# Mutational analysis of a nanobody against a DUF1488 family protein

A surface that mixes nonpolar side chains with carboxylates and amides poses two problems for a binder, which must cover the former without stranding the polar groups away from water. The site considered here, on a DUF1488 family protein from Notoacmeibacter, was such a surface. No binding was measured, and every structure and effect described came from computational prediction.

Target sequence, possibly one domain of the protein: MTVAGQADELLLTETSEGFIFRMEEGGHRMMVTIAWDALITLGAPMDPDRQRQFVRRRIPAFKMIARAPEFKNDRLRGRLRLSRRHMIALADSYD

Starting nanobody: QVQLQESGGGLVQPGGSLRLSCAASGTIFSTNWVGWYRQAPGKERELVASINPSNFARYAESVEGRFTISRDNVKNTLYLQMNSLKPEDTAMYYCRDWTTKSWGQGTQVTVSS

Predicted complex (target, then binder):
């Protein structure tokens, strides 16, 4: 279980919308996209290789965000896109 | 073999503009993650601007609002439009293709008052 979930976390894919990783939620797989503009808001490095590492290190935090109540419908659809808007809203909720 | 050739550098007064070009052969830039670095004397090379395969551009804070990265898919060429140039922009500018792990040879930009 842990190894399979960890393998999904470590497999980042670049797409037109951002980096994608997969996670399991309630026994089902879902895809989480970290949009390119969200990476700017998070202060991710501009260098692609360092940016990939930046995202990889933060997958546990992204999983926690993906489980938040406001994303229930996204989880039911099996797909979630985290954008700049979501990163700004999260930052405003915490100091 | 992938080759990257920069051009368009030169001497310019503060407040002036330059457009750098990076012509590529052996690869197709429109699908690559590409960008511009610069290195001033005595300083480390720094990433100035990048554009990813989705045409999403990023800029260093020091150049945001003044520099624009773009590419021409017909000419297979990457550009850096540099406006409102400052003496601090003086550096050797290098084209980088992260997809092919390639570097250009550089073009000198000198901003002198």
């Amino acid at each position: 279980m842990t190894v399979a979930g960890q393998a999904d976390e470590l497999l980042l894919t670049e797409t037109s919308e951002g980096f994608i990783f997969r996670m399991e939620e309630g026994g089902h797989r879902m895809m989480v996209t970290i949009a390119w503009d969200a990476l700017i808001t998070l202060g991710a490095p501009m260098d692609p290789d360092r940016q990939r590492q930046f995202v990889r290190r933060r997958i546990p935090a992204f999983k926690m965000i993906a489980r938040a109540p406001e994303f229930k419908n996204d989880r039911l659809r099996g797909r979630l896109r985290l954008s700049r808007r979501h990163m700004i809203a999260l930052a405003d909720s915490y100091d | 073999q992938v080759q990257l050739q920069e051009s368009g550098g030169g001497l310019v007064q503060p407040g002036g503009s330059l457009r750098l070009s990076c012509a590529a052969s052996g690869t197709i830039f429109s699908t690559n993650w590409v960008g511009w670095y610069r290195q001033a004397p005595g300083k480390e090379r720094e990433l100035v601007a990048s554009i990813n395969p989705s045409n999403f551009a990023r800029y260093a804070e020091s150049v945001e609002g003044r520099f624009t990265i773009s590419r021409d898919n017909v000419k297979n060429t990457l550009y850096l439009q540099m406006n409102s140039l400052k003496p601090e922009d003086t550096a050797m500018y290098y084209c980088r293709d992260w997809t092919t792990k390639s570097w250009g040879q550089g073009t000198q930009v000198t901003v002198s008052s």

Residues were numbered sequentially along each chain, without an antibody numbering scheme. In the starting model, the nanobody's Trp33 (CDR1) lay against the target's Glu14, Trp36, Pro48 and Gln51. From CDR2, Ser54 met target Ser16, Phe56 covered the helical Trp36, Asp37 and Ile40, and Arg58 reached Ile40, Ala44 and Met46. Framework Leu47 touched the target loop at Met46 and Asp47, while framework Tyr37 and Trp98 (CDR3) hydrogen-bonded to Asp47.

All mutations were in the nanobody. Each variant was made from, and compared with, the parent sequence, meaning the best design up to that point.

## Arginine in place of Asn52, leucine in place of Ser54

Predicted affinity fell, and the variant could not be docked with confidence. In the parent, Asn52 had grazed target Trp36, and Ser54 had hydrogen-bonded to the backbone of target Ser16. Leucine has no hydroxyl for such a bond, and arginine may have been too long for its space.

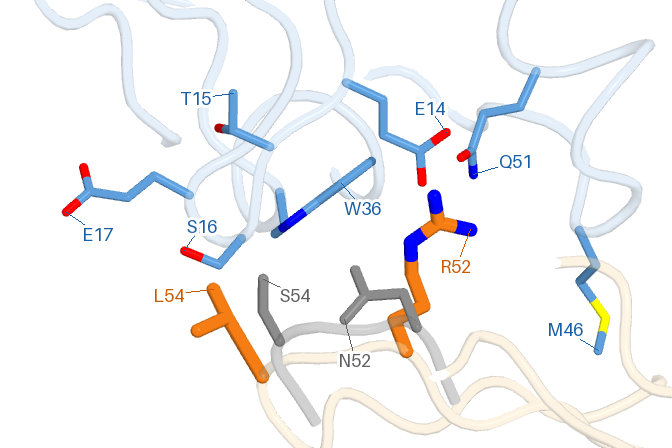
Arg52 and Leu54 near target Ser16 and Trp36, with old side chains in gray, new ones in orange and target residues in blue. Throughout, dashed lines are the polar contacts of just the one model drawn; a bond that most other predictions lack is treated as absent in the text.

## Phenylalanine in place of Ser50, valine in place of Tyr59

This pair was expected to reduce affinity and gave no reliable pose. Both original CDR2 residues had only brushed target Met46, so lost contacts explained little. A ring at position 50 may have crowded the target loop.

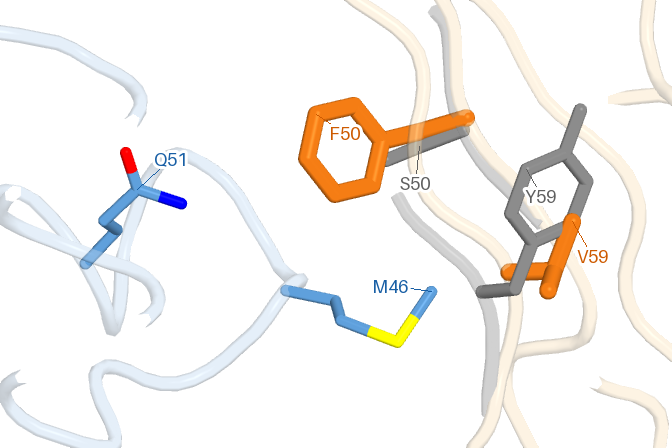
Phe50 and Val59 overlaid on the parent pose, with target Met46 and Gln51.

## Leucine in place of Phe29, phenylalanine in place of Arg58 and Tyr59

Predicted affinity rose sharply, and this variant became the parent sequence. Phe58 gave up arginine's hydrogen bond to the backbone of target Ala44, but kept Ile40 and Met46 and added Gln51. The nanobody's Trp33 and Ser50 both gained hydrogen bonds to the Met46 backbone, and Trp33 also reached target Asp47.

A flat, uncharged ring plausibly suited the isoleucine and methionine better, letting the neighbouring residues settle closer. Position 29 remained clear of the target and position 59 marginal, although no mutation was tested alone.

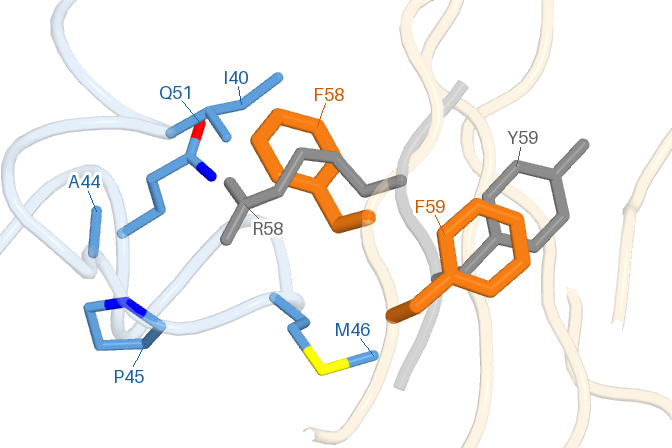
Phe58 and Phe59 with target Ile40, Ala44, Met46 and Gln51.

## Histidine in place of Asn52, tyrosine in place of Phe56, leucine in place of Phe58

A large fall in predicted affinity followed, with no dependable model of the complex. The two phenylalanines had together covered target Trp36, Ile40, Met46 and Gln51. Adding a hydroxyl to one and replacing the other's ring may have disturbed this largely nonpolar contact, though His52 could also have contributed.

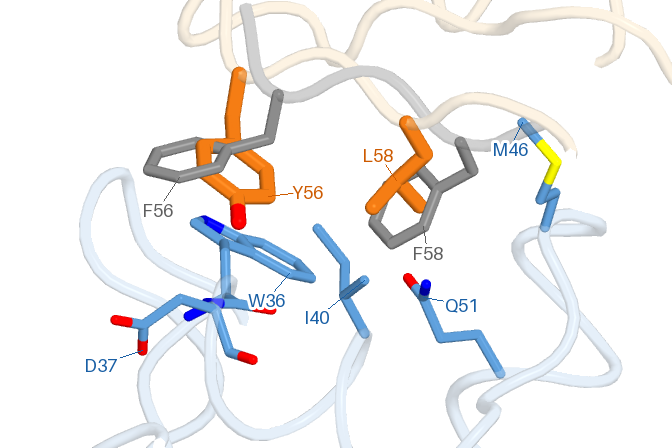
Tyr56 and Leu58 with target Trp36, Ile40 and Met46.

## Phenylalanine in place of Ser50, tyrosine in place of Asn52

These mutations were expected to reduce affinity greatly, and the pose became uncertain. Phenylalanine could not supply Ser50's hydrogen bond to the backbone of target Met46, and two rings probably needed more room than serine and asparagine had occupied.

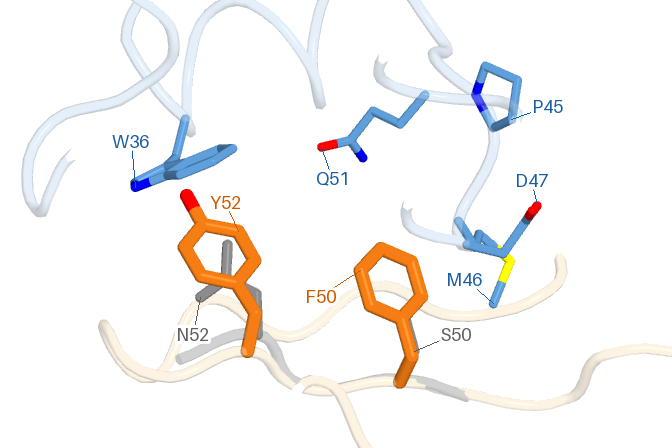
Phe50 and Tyr52 overlaid on the parent pose, with target Trp36 and Met46.

## Histidine in place of Trp33, isoleucine in place of Ser54

Predicted affinity dropped steeply, and no trustworthy pose emerged. Trp33 had spanned target Glu14, Asp47, Pro48 and Gln51 while bonding to the Met46 backbone. Histidine can also donate a hydrogen bond, but probably lacked the reach. Isoleucine meanwhile placed a nonpolar branch where serine had met target Ser16.

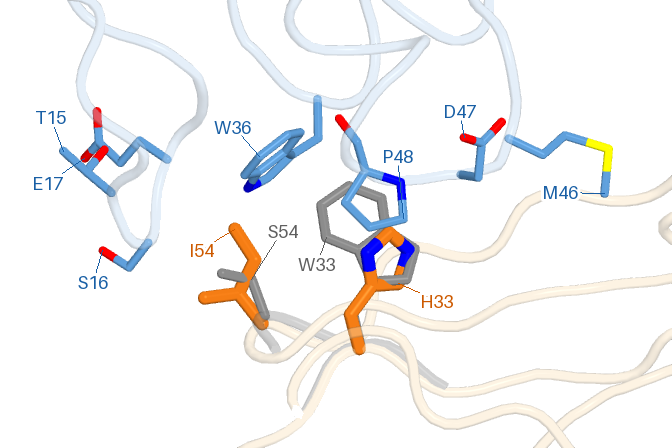
His33 and Ile54 overlaid on the parent pose, with target Ser16, Met46, Asp47 and Pro48.

## Threonine in place of Ile28, asparagine in place of Thr99

This variant was expected to enhance affinity and became the parent sequence. Neither position 28 in CDR1 nor position 99 in CDR3 made steady contact with the target, before or after, so the contacts did not explain the gain.

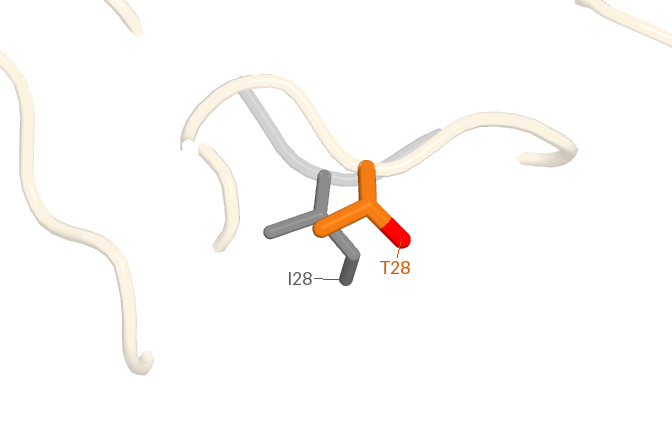
Thr28 in place of isoleucine, with no target residue near enough to draw.

## Leucine in place of Val34, histidine in place of Phe59

Predicted affinity rose, and both mutations were carried forward. Position 34 in CDR1 stayed out of contact, histidine skimmed target Met46 as phenylalanine had, and the nanobody's Trp33 lost its contact with target Asp47. The benefit was presumably indirect, perhaps through the shape of the loops.

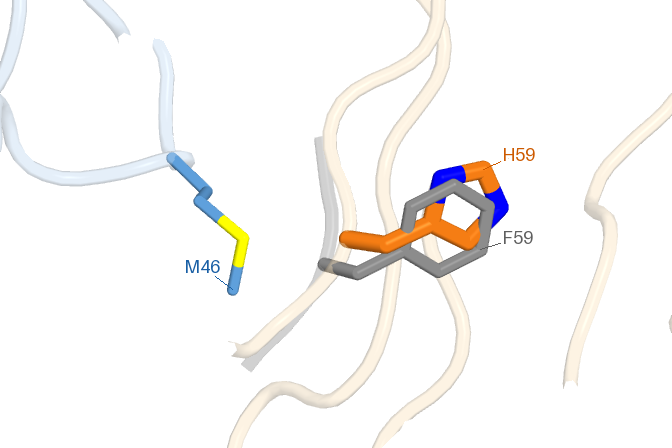
His59 beside target Met46.

## Threonine in place of Asn52, tyrosine in place of Phe56 and Phe58

The variant fell far below the parent in predicted affinity and had no well-defined pose. Both rings were kept, but each carried a hydroxyl near target Ile40. Burying hydroxyls without partners is costly, which may account for the loss; the effect of Thr52 could not be separated.

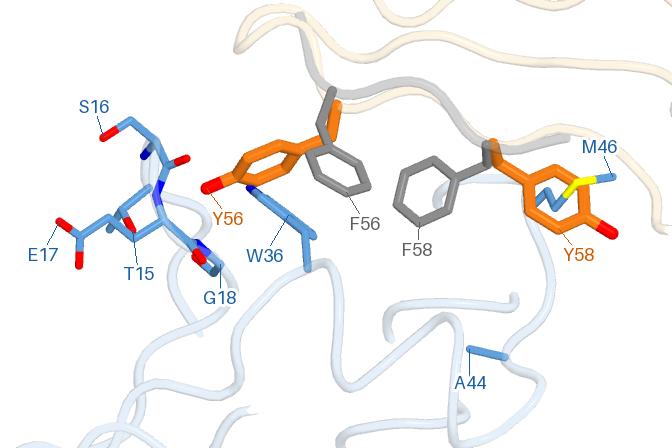
Tyr56 and Tyr58 overlaid on the parent pose, with target Trp36, Ala44 and Met46.

## Methionine in place of Phe56, phenylalanine in place of Trp98

Predicted affinity fell substantially. Met56 preserved the contacts with target Trp36 and Ile40, and the nanobody's Ala60 newly touched target Met46. Phe98, however, held only target Pro48, where tryptophan had also covered Asp47. The smaller ring was therefore a plausible cause, though not an isolated one.

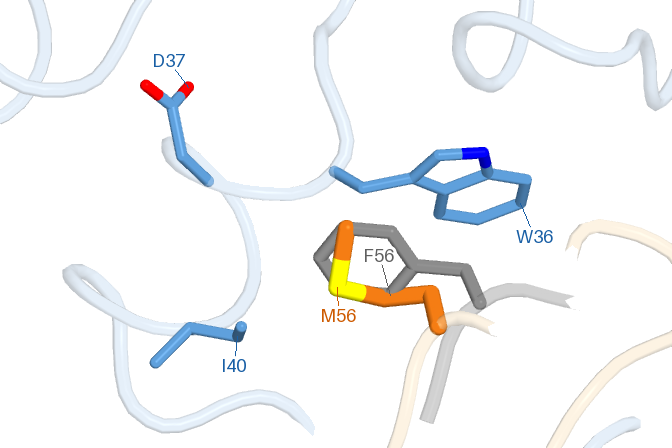
Met56 with target Trp36, Asp37 and Ile40.

## Serine in place of Phe56, phenylalanine in place of Trp98

Here too the expected reduction in affinity was large, and this time no credible pose was found. The only difference from the preceding variant was serine at position 56, which suggested that target Trp36 and Ile40 needed a sizeable nonpolar partner.

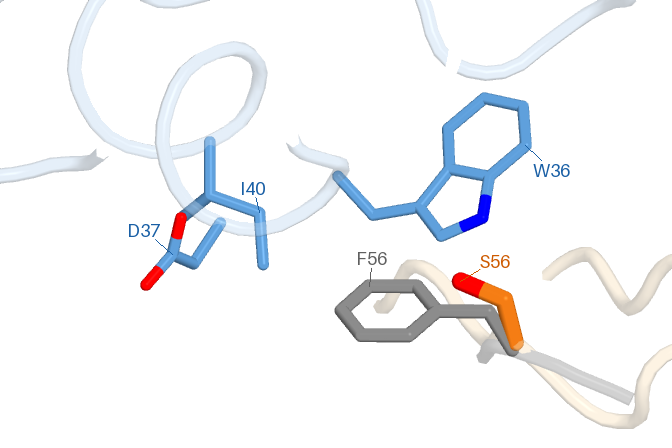
Ser56 overlaid on the parent pose, with target Trp36, Asp37 and Ile40.

## Tyrosine in place of Phe56 and Trp98, glutamate in place of Phe58

Predicted affinity declined heavily, and the binding mode was unresolved. Glutamate introduced a charge where a ring had lain on target Ile40 and Met46, probably at a high cost in lost solvation. The tyrosines altered two further contacts, so the loss could not be apportioned.

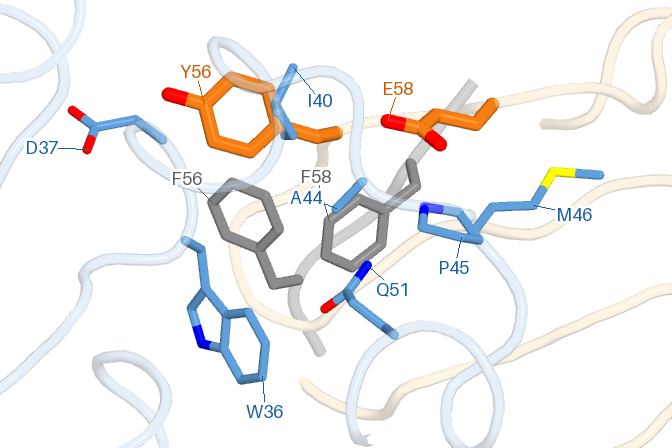
Tyr56 and Glu58 with target Trp36, Ile40, Met46 and Gln51.

## Methionine in place of Asn52, tyrosine in place of Trp98

This combination was expected to reduce affinity severely and could not be placed reliably. Tyrosine may have covered target Asp47 and Pro48 less well than tryptophan's double ring. Asn52 had scarcely met target Trp36, but might have helped to shape CDR2.

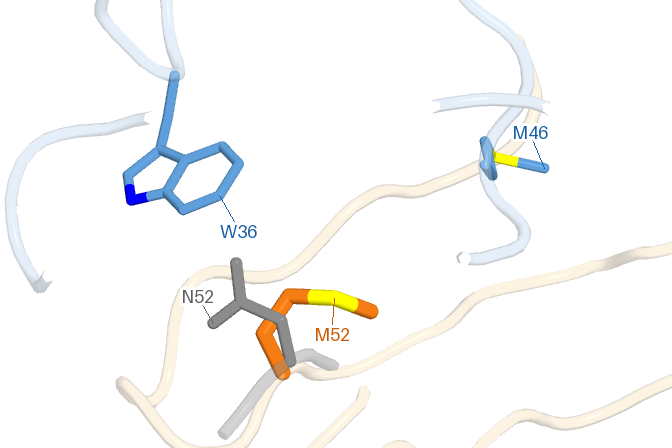
Met52 overlaid on the parent pose, with target Trp36 and Met46.

## Leucine in place of Phe56 and Phe58

Predicted affinity was much lower, with no convincing pose. Both side chains remained nonpolar, so hydrophobicity alone appeared insufficient. Two leucines probably could not reproduce the broad surface that the rings had offered to target Trp36, Ile40 and Met46.

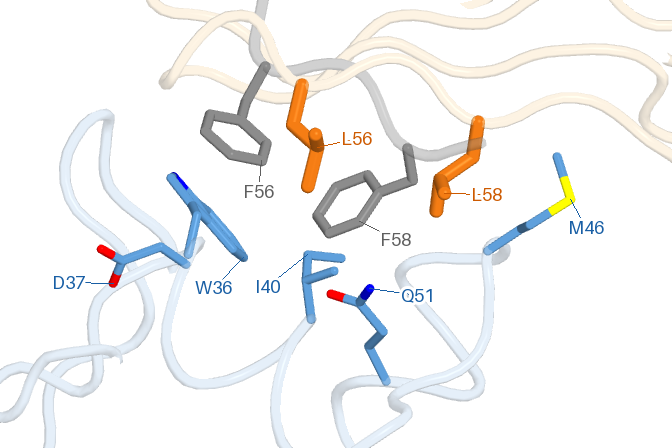
Leu56 and Leu58 with target Trp36, Ile40, Met46 and Gln51.

## Isoleucine in place of Trp33, methionine in place of Ser50

A steep fall in predicted affinity accompanied the loss of a clear pose. Both original residues had hydrogen-bonded to the backbone of target Met46, and neither new side chain could donate such a bond. Isoleucine also offered less surface to target Glu14, Pro48 and Gln51.

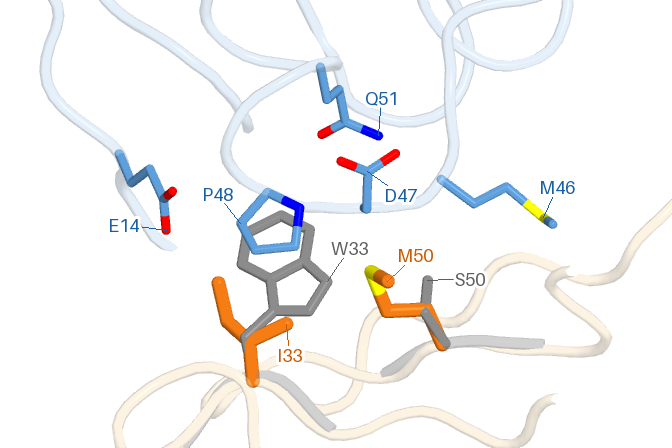
Ile33 and Met50 overlaid on the parent pose, with target Glu14, Met46, Pro48 and Gln51.

## Isoleucine in place of Phe56, methionine in place of His59

Predicted affinity was essentially unchanged, and the parent was retained. Ile56 kept target Trp36 but lost Ile40, while position 59 remained marginal. Elsewhere, the nanobody's Ala60 touched target Met46 and Trp98 hydrogen-bonded to target Asp47, perhaps in compensation. A ring at position 56 thus seemed dispensable in this setting.

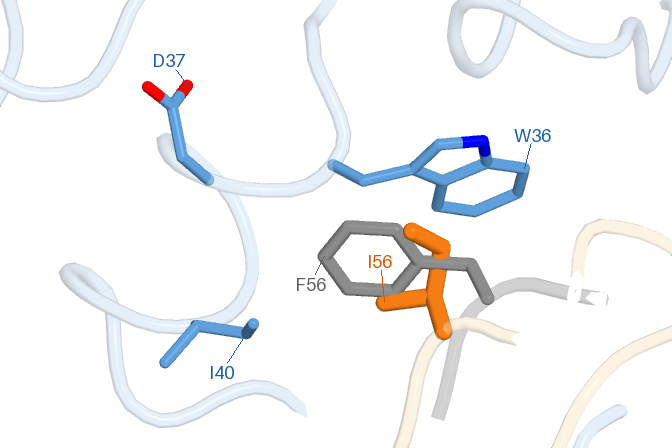
Ile56 with target Trp36, Asp37 and Ile40.

## Serine in place of Thr31, arginine in place of Phe58, tyrosine in place of His59

Affinity was predicted to fall considerably. Arg58 regained its bond to the backbone of target Ala44 and kept Ile40 and Met46, but lost Gln51. The nanobody's Ser50 no longer bonded to the Met46 backbone, although Trp33 picked up target Trp36. Position 31 made no steady contact and position 59 hardly any. This partial reversal of the earlier gain supported a preference for Phe58 without isolating it.

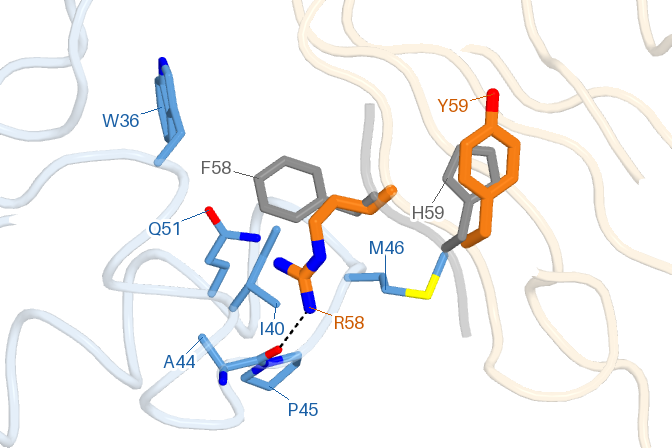
Arg58 and Tyr59 with target Ile40, Ala44, Met46 and Gln51.

## Valine in place of Ser50, tyrosine in place of Asn52

The pair was expected to reduce affinity strongly and left the pose in doubt. Valine is much smaller than the phenylalanine previously paired with Tyr52, yet it equally lacks a hydroxyl for the backbone of target Met46. Crowding by the tyrosine near target Trp36 could also have explained both results.

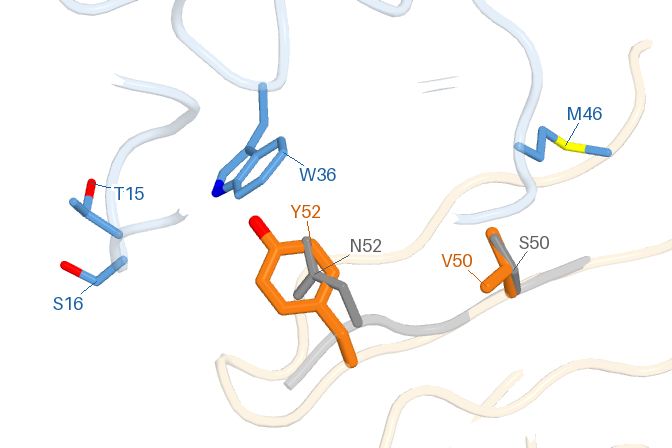
Val50 and Tyr52 overlaid on the parent pose, with target Trp36 and Met46.

## Glycine in place of Ser50, tyrosine in place of Phe58

Predicted affinity fell a long way, and the complex could not be modelled reliably. Glycine removed the side chain that had both touched and bonded to target Met46, while tyrosine added a polar group nearby. Either might have loosened the hold on that loop.

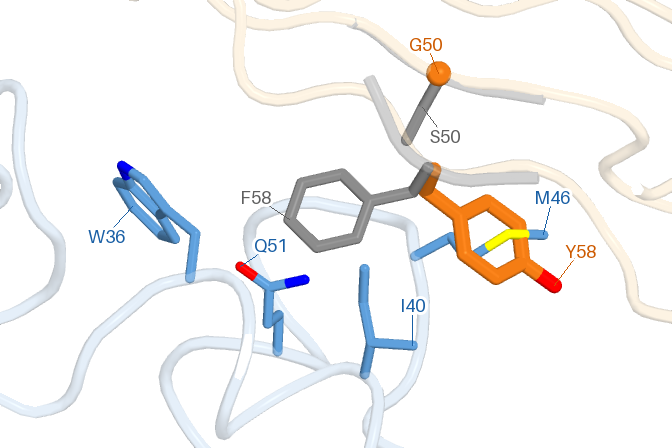
Gly50 and Tyr58 overlaid on the parent pose, with target Ile40, Met46 and Gln51.

## The resulting design and the preferences of the site

The best design carried Thr28, Leu29, Leu34, Phe58, His59 and Asn99. Its predicted affinity was far above that of the starting nanobody, although its interface was modelled with only moderate confidence.

Final nanobody: QVQLQESGGGLVQPGGSLRLSCAASGTTLSTNWLGWYRQAPGKERELVASINPSNFAFHAESVEGRFTISRDNVKNTLYLQMNSLKPEDTAMYYCRDWNTKSWGQGTQVTVSS

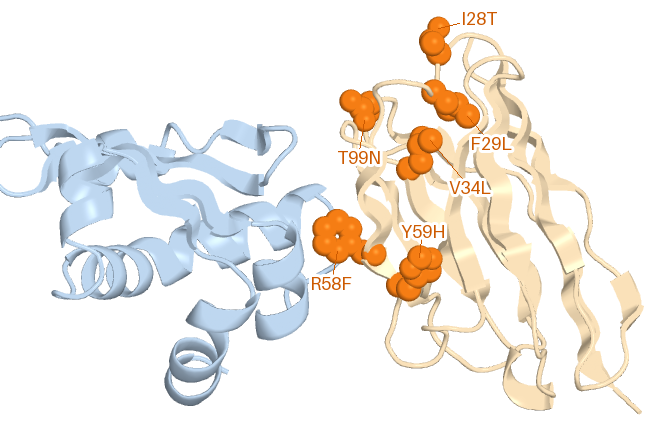
The final complex, with the target in pale blue, the nanobody in pale orange and the mutated side chains as orange spheres.

Because mutations were always made in groups, the preferences of individual positions remained inferences. The predictions favored phenylalanine at nanobody position 58, against target Ile40, Met46 and Gln51, and a substantial nonpolar residue at 56, against target Trp36, with phenylalanine and isoleucine both tolerated. They favored Trp33 and Ser50 as hydrogen-bond donors to the target's Met46 backbone, and Trp98 over target Asp47 and Pro48. Leu47 lay against the same loop, and the small, polar Ser54 touched target Ser16 and bonded to the Thr15 backbone.

The models argued against charge or a hydroxyl at 58, tyrosine or serine at 56, smaller replacements for either tryptophan, loss of the serines at 50 and 54, and replacement of Asn52. Overall, they favored broad nonpolar cover of the target's Trp36, Ile40 and Met46, with hydrogen-bond donors directed at its exposed backbone.